# Substitutions in an antibody Fv against an Rrf2 family regulator

The target was an Rrf2 family transcriptional regulator from unclassified Elusimicrobiota.

Target sequence: MNLINRDVDYAARALVFMAKANKPTVSVTQMHEAVGVTRPFLRKILQKLHKAGLLQAVKGKGGGFAMARRPEAITLNQLIGVLQGPLKLNDCVFKKKLCQNHGACVLRHKIAALEHRLVADIAGITIKDLI

Starting Fv, numbered sequentially along each chain: VH: QVQLVQSGAEVKKPGASVKVSCKASGYTSTDYLIHWVRQAPGQGLEWMGYIAPNPYIYSYHQNFKDRVTMTRDTSISTAYMELSRLRSDDTAVYYCAREEVDEEKPNEFDIWGQGTTVTVSS VL: DIVMSQSPSSLSASVGDRVTITCKSSQSLYFPYLGKNVLAWYQQKPGKSPKLLIYWSDVRASGVPDRFSGSGSGTDFTLTISSLQPEDFATYYCQQGYGPYTFGQGTKLEIK

All structures and outcomes here came from computational prediction, not from an assay.

Trial 1. Heavy-chain p.Tyr58Ala + light-chain p.Tyr98Glu replaced two tyrosines. The first grazed target Gln78, while the second lay against target Arg70 and hydrogen-bonded to it through its own backbone. The pair was predicted to be very damaging. No reliable complex emerged, suggesting that a complementary charge near Arg70 could not make up for the missing rings.

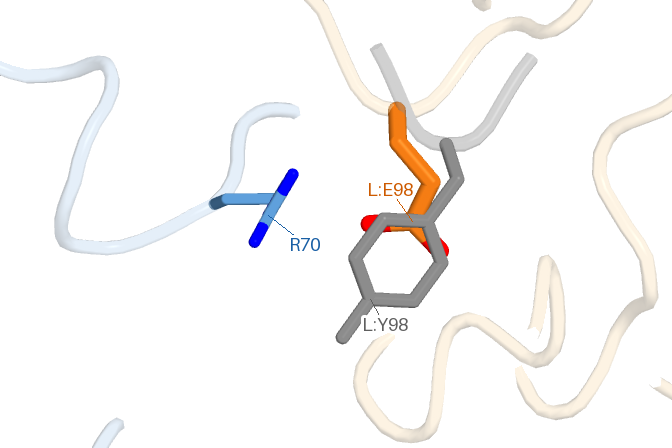
Light-chain p.Tyr98Glu beside target Arg70, with the old side chain gray, the new one orange and the target blue. Each close-up shows one of several predicted models, with close polar atoms joined by dashes; the text goes by what most predictions agree on, which may be fewer bonds.

Trial 2. Heavy-chain p.Tyr56Phe + p.Ile57Leu + p.Asn107Pro altered two loops. Tyr56 rested on target Gly81 and Pro86, Ile57 met target Gln78 and Val82, and Asn107 hydrogen-bonded to target Arg69 and the Ala68 backbone. The variant was a far poorer predicted binder and could not be placed with confidence. Proline lacks hydrogen-bond donors, although either conservative substitution may also have mattered.

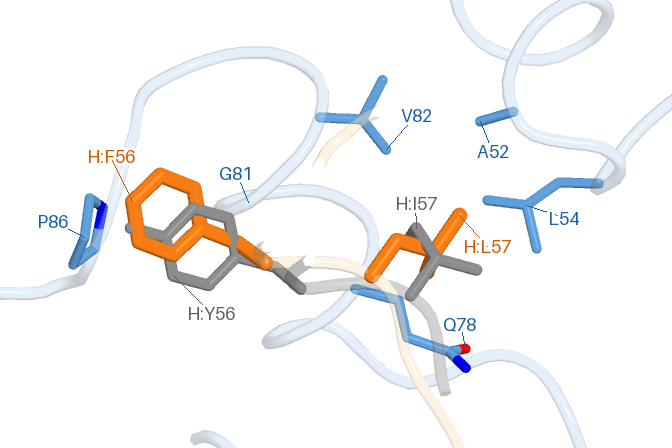
Heavy-chain p.Tyr56Phe + p.Ile57Leu with target Gln78, Gly81, Val82 and Pro86.

Trial 3. Heavy-chain p.Asn107Tyr + light-chain p.Pro100Glu changed the same asparagine and a proline that brushed target Arg70. This was expected to reduce affinity sharply. The binding geometry became uncertain, perhaps because tyrosine crowded the site or the proline had shaped its loop.

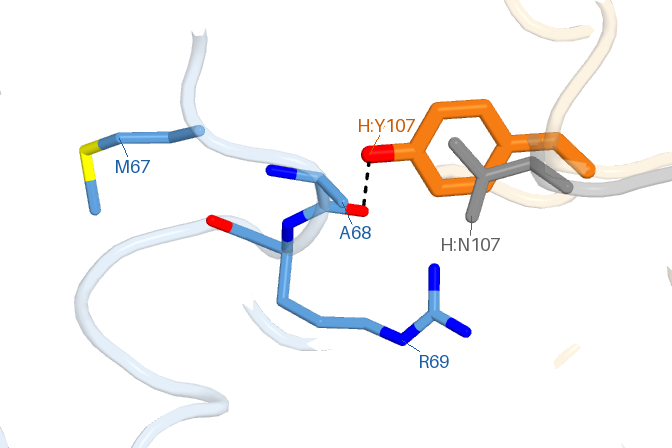
Heavy-chain p.Asn107Tyr near target Met67, Ala68 and Arg69.

Trial 4. Light-chain p.Tyr98Gln + p.Gly99Leu replaced neighbours whose backbones both hydrogen-bonded to target Arg70. The result was far inferior by the score, with no dependable pose. Backbone bonds rely on loop shape, which replacing glycine could have disturbed, and glutamine offered Arg70 no ring to lie against.

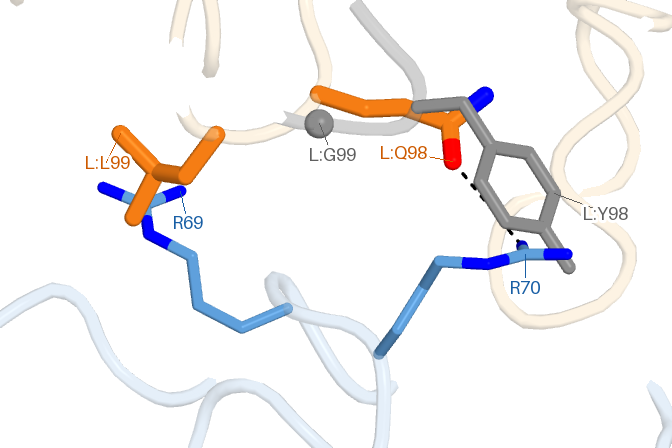
Light-chain p.Tyr98Gln + p.Gly99Leu with target Arg69 and Arg70.

Trial 5. Heavy-chain p.Leu33Phe + p.Val101His + p.Glu104Lys came next. Val101 sat against target His50, Lys51 and Gly53; Leu33 only skimmed target Ala52 and Arg69, as Glu104 did target Gln56, Ala57 and Lys59. The variant was a far better predicted binder and became the template. His101 hydrogen-bonded to target Gln56 and the backbones of His50 and Leu55, Phe33 packed against target Gly53 and Arg69, and Lys104 stayed peripheral. Heavy-chain Tyr50 gained a hydrogen bond to target Arg69, and heavy-chain Pro53 settled onto target Ala52 and Gly53. The added bonding and packing probably outweighed two lost bonds, from heavy-chain Asn107 to target Ala68 and light-chain Gly99 to target Arg70, though no single substitution could be credited.

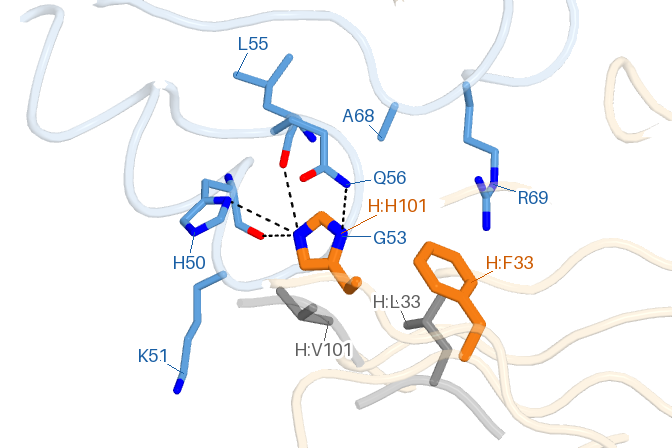
Heavy-chain p.Leu33Phe + p.Val101His with target His50, Gly53, Leu55, Gln56 and Arg69.

Trial 6. Heavy-chain p.Pro53Ser + light-chain p.Tyr33Arg exchanged that proline and a tyrosine that contacted target Ala19, Asn22, Met67 and Pro71, hydrogen-bonding to the Ala19 backbone. Predicted affinity fell steeply from the new template. No convincing complex was obtained; arginine probably suited the largely nonpolar patch poorly, and serine offered less packing surface than proline.

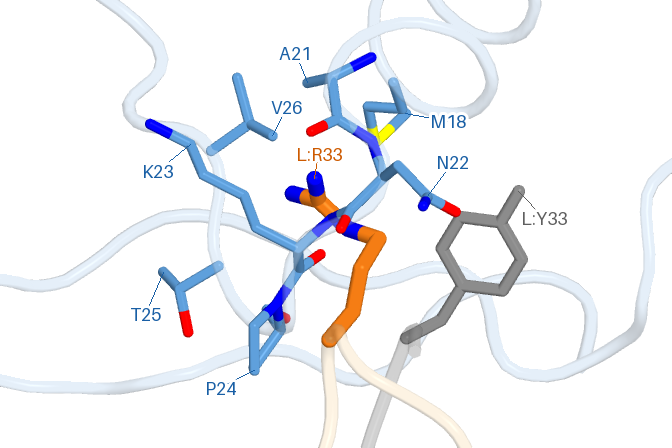
Light-chain p.Tyr33Arg, overlaid on the template's pose, near target Met18, Asn22 and Pro24.

Trial 7. Heavy-chain p.Phe33Ser + p.Tyr56Met + light-chain p.Pro100Trp involved three sites. Phe33 covered target Gly53 and Arg69, Tyr56 covered target Gly81 and Pro86, and Pro100 just reached target Arg70. The combination was predicted to be highly damaging and left the pose unresolved. Losing two packed aromatic rings was a plausible cause, as was the bulk of tryptophan.

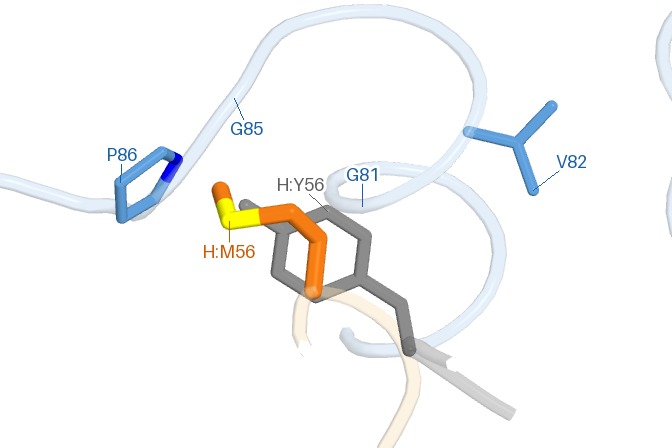
Heavy-chain p.Tyr56Met beside target Gly81, Val82 and Pro86.

Trial 8. Heavy-chain p.Tyr58Ile + light-chain p.Leu34Ser changed residues in glancing contact with target Gln78 and Pro24, respectively. The pair was expected to enhance affinity and joined the template. Both new residues remained marginal, and heavy-chain Asn107 lost its hydrogen bond to target Arg69, so the contacts did not explain the gain.

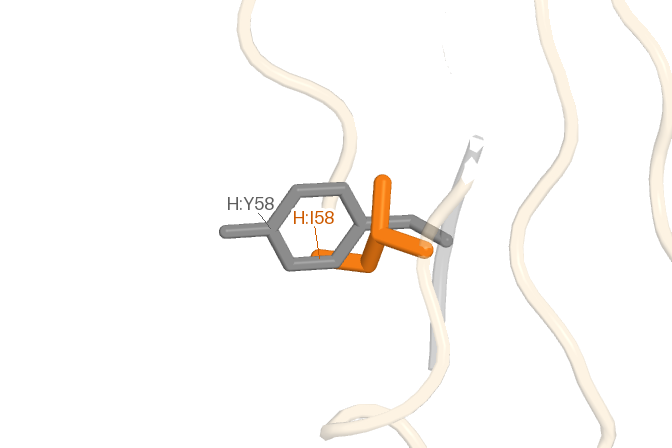
Heavy-chain p.Tyr58Ile, with no target residue near enough to draw.

Trial 9. Heavy-chain p.Pro53Tyr + p.His101Gly replaced the proline on target Ala52 and Gly53 and the histidine bonded to target His50, Leu55 and Gln56. This variant was inferior to the updated template by the score. Tyr53 found no lasting contact, and Gly101 made only a backbone hydrogen bond to Gln56. Heavy-chain Asn54 also lost its backbone bond to target Ala52, and light-chain Tyr33 let go of target Asn22. The sparser interface likely accounted for the decline.

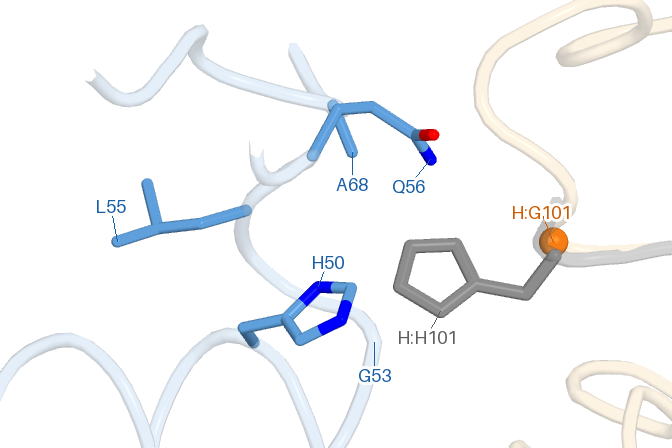
Heavy-chain p.His101Gly with target His50, Gly53, Leu55 and Gln56.

Trial 10. Heavy-chain p.His101Phe + light-chain p.Pro32Val + p.Pro100Gly altered that histidine and two prolines, the first against target Asn22 and the second at the fringe of target Arg70. A much poorer predicted binder resulted, without a trustworthy pose. Phenylalanine could not supply histidine's side-chain hydrogen bonds, and removing the prolines may have loosened their loops.

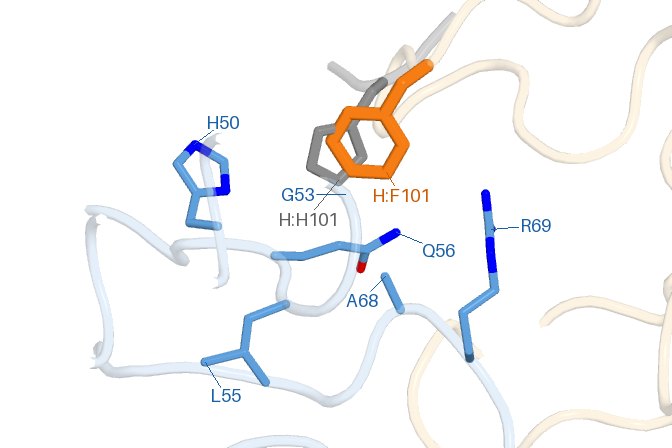
Heavy-chain p.His101Phe near target His50, Leu55 and Gln56.

Trial 11. Heavy-chain p.Phe33Tyr + p.Glu103Lys + light-chain p.Pro32Val changed the ring on target Gly53 and Arg69, a glutamate skirting target Gln56, Ala57 and Lys59, and the proline on target Asn22. The set was expected to reduce affinity greatly. Yet the new tyrosine kept the packing and added a hydrogen bond to the Gly53 backbone, valine still met Asn22, and lysine grazed Gln56. The cost may have arisen at light-chain Tyr33, which lost its hold on Asn22, or from positive charge near Lys59.

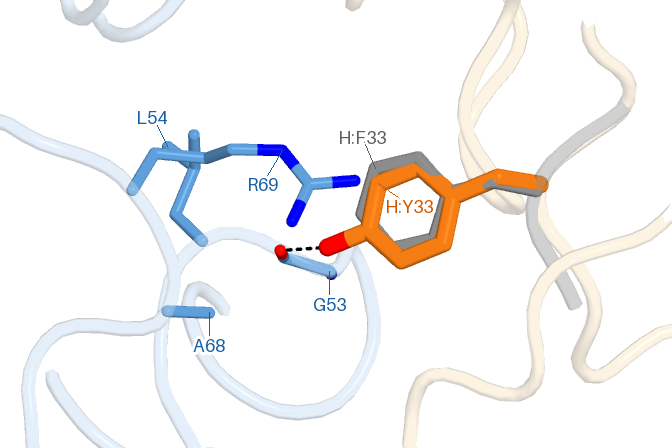
Heavy-chain p.Phe33Tyr with target Gly53, Leu54 and Arg69.

Trial 12. Heavy-chain p.Glu99Leu + light-chain p.Tyr33Asn + p.Gly35Leu followed. Glu99 formed a salt bridge with target Arg69, Tyr33 nestled among target Ala19, Asn22, Met67 and Pro71, and Gly35 lightly touched target Pro24. These substitutions were predicted to be severely damaging, and no clear binding mode remained. Removing both a charge partner and a well-packed ring probably weakened each chain's grip.

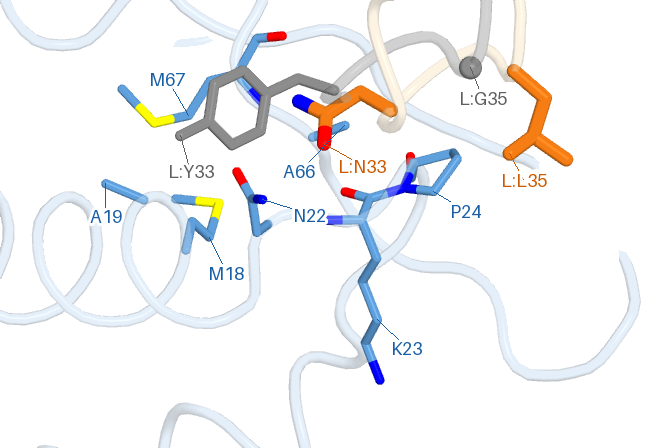
Light-chain p.Tyr33Asn + p.Gly35Leu, overlaid on the template's pose, near target Ala19, Asn22, Pro24 and Met67.

Trial 13. Heavy-chain p.Tyr56Val + light-chain p.Pro32Met swapped the tyrosine on target Gly81 and Pro86 and the proline on target Asn22. By the score, the variant was far inferior. Methionine retained the Asn22 contact, but valine reached only Gly81, apparently too short to span the patch. Further losses likely contributed: hydrogen bonds from heavy-chain His101 to target Gln56 and light-chain Tyr33 to target Ala19, and packing between light-chain Phe31 and target Ala68.

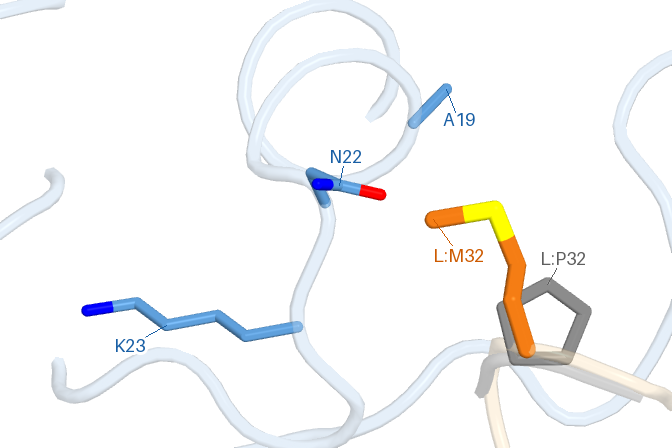
Light-chain p.Pro32Met beside target Ala19, Asn22 and Lys23.

Trial 14. Heavy-chain p.Glu103Arg + light-chain p.Gly99Asp replaced the glutamate bordering target Gln56, Ala57 and Lys59 and a glycine that now scarcely met target Arg70. The pair gave a poorer predicted binder. Asp99 regained a backbone hydrogen bond to Arg70, while Arg103 only brushed Gln56. That gain was probably outweighed as heavy-chain Tyr50 disengaged from target Arg69 and light-chain Tyr33 lost its bond to target Asn22.

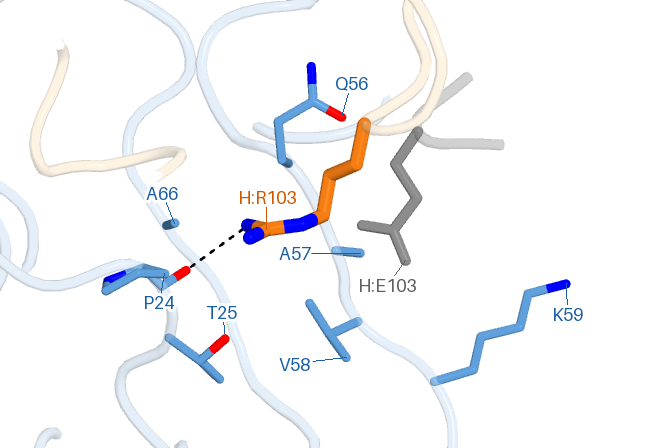
Heavy-chain p.Glu103Arg near target Gln56, Ala57 and Lys59.

Trial 15. Heavy-chain p.Asn54Arg + p.Tyr56Phe + light-chain p.Tyr98Trp changed an asparagine that lay against target Ala52 and Val82, sharing a backbone hydrogen bond with Ala52, and the tyrosines on target Gly81/Pro86 and Arg70. Affinity was expected to drop heavily. With no credible pose the cause stayed uncertain, though arginine and tryptophan may have been too large for their sites.

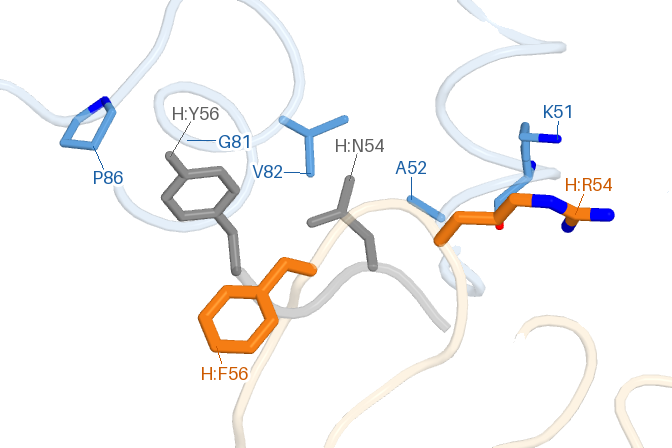
Heavy-chain p.Asn54Arg + p.Tyr56Phe, overlaid on the template's pose, with target Ala52, Gly81, Val82 and Pro86.

The best design was the template from trial 8, a far better predicted binder than the starting Fv, with a confidently modelled interface. It carried heavy-chain p.Leu33Phe + p.Tyr58Ile + p.Val101His + p.Glu104Lys + light-chain p.Leu34Ser.

Final Fv: VH: QVQLVQSGAEVKKPGASVKVSCKASGYTSTDYFIHWVRQAPGQGLEWMGYIAPNPYIISYHQNFKDRVTMTRDTSISTAYMELSRLRSDDTAVYYCAREEHDEKKPNEFDIWGQGTTVTVSS VL: DIVMSQSPSSLSASVGDRVTITCKSSQSLYFPYSGKNVLAWYQQKPGKSPKLLIYWSDVRASGVPDRFSGSGSGTDFTLTISSLQPEDFATYYCQQGYGPYTFGQGTKLEIK

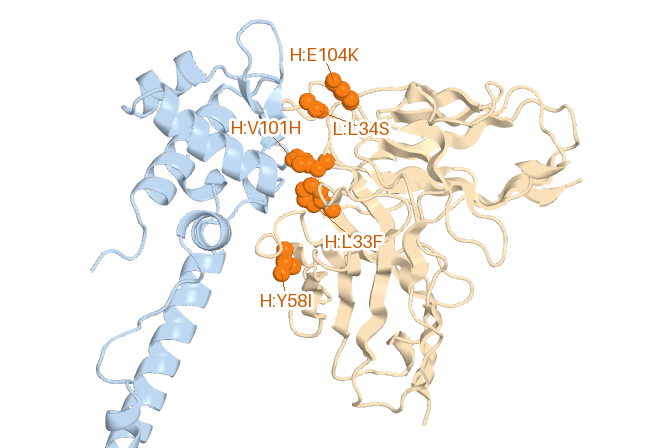
The final complex, with the target pale blue, the binder pale orange and side chains that differ from the start as orange spheres.

Overall, the predictions favored surrounding target Arg69 with an acid and aromatic rings: heavy-chain Glu99, Phe33 and Tyr50, and light-chain Phe31 and Tyr101. Beside target His50, Leu55 and Gln56, they favored a side chain able both to pack and to hydrogen-bond, as heavy-chain His101 did. Heavy-chain Pro53, Asn54 and Ile57 provided compact packing around target Ala52. Tyrosines suited three further sites: heavy-chain 56 across target Gly81 and Pro86, light-chain 33 among target Ala19, Asn22, Met67 and Pro71, and light-chain 98 on target Arg70.

The predictions disfavored variants that replaced those three tyrosines, even with other aromatics, altered light-chain Pro32, Gly99 or Pro100, or made heavy-chain 103 basic. A new hydrogen bond did not suffice in trials 11 and 14, where established contacts slipped elsewhere. Because every trial combined substitutions, each of these single-position preferences remained an inference.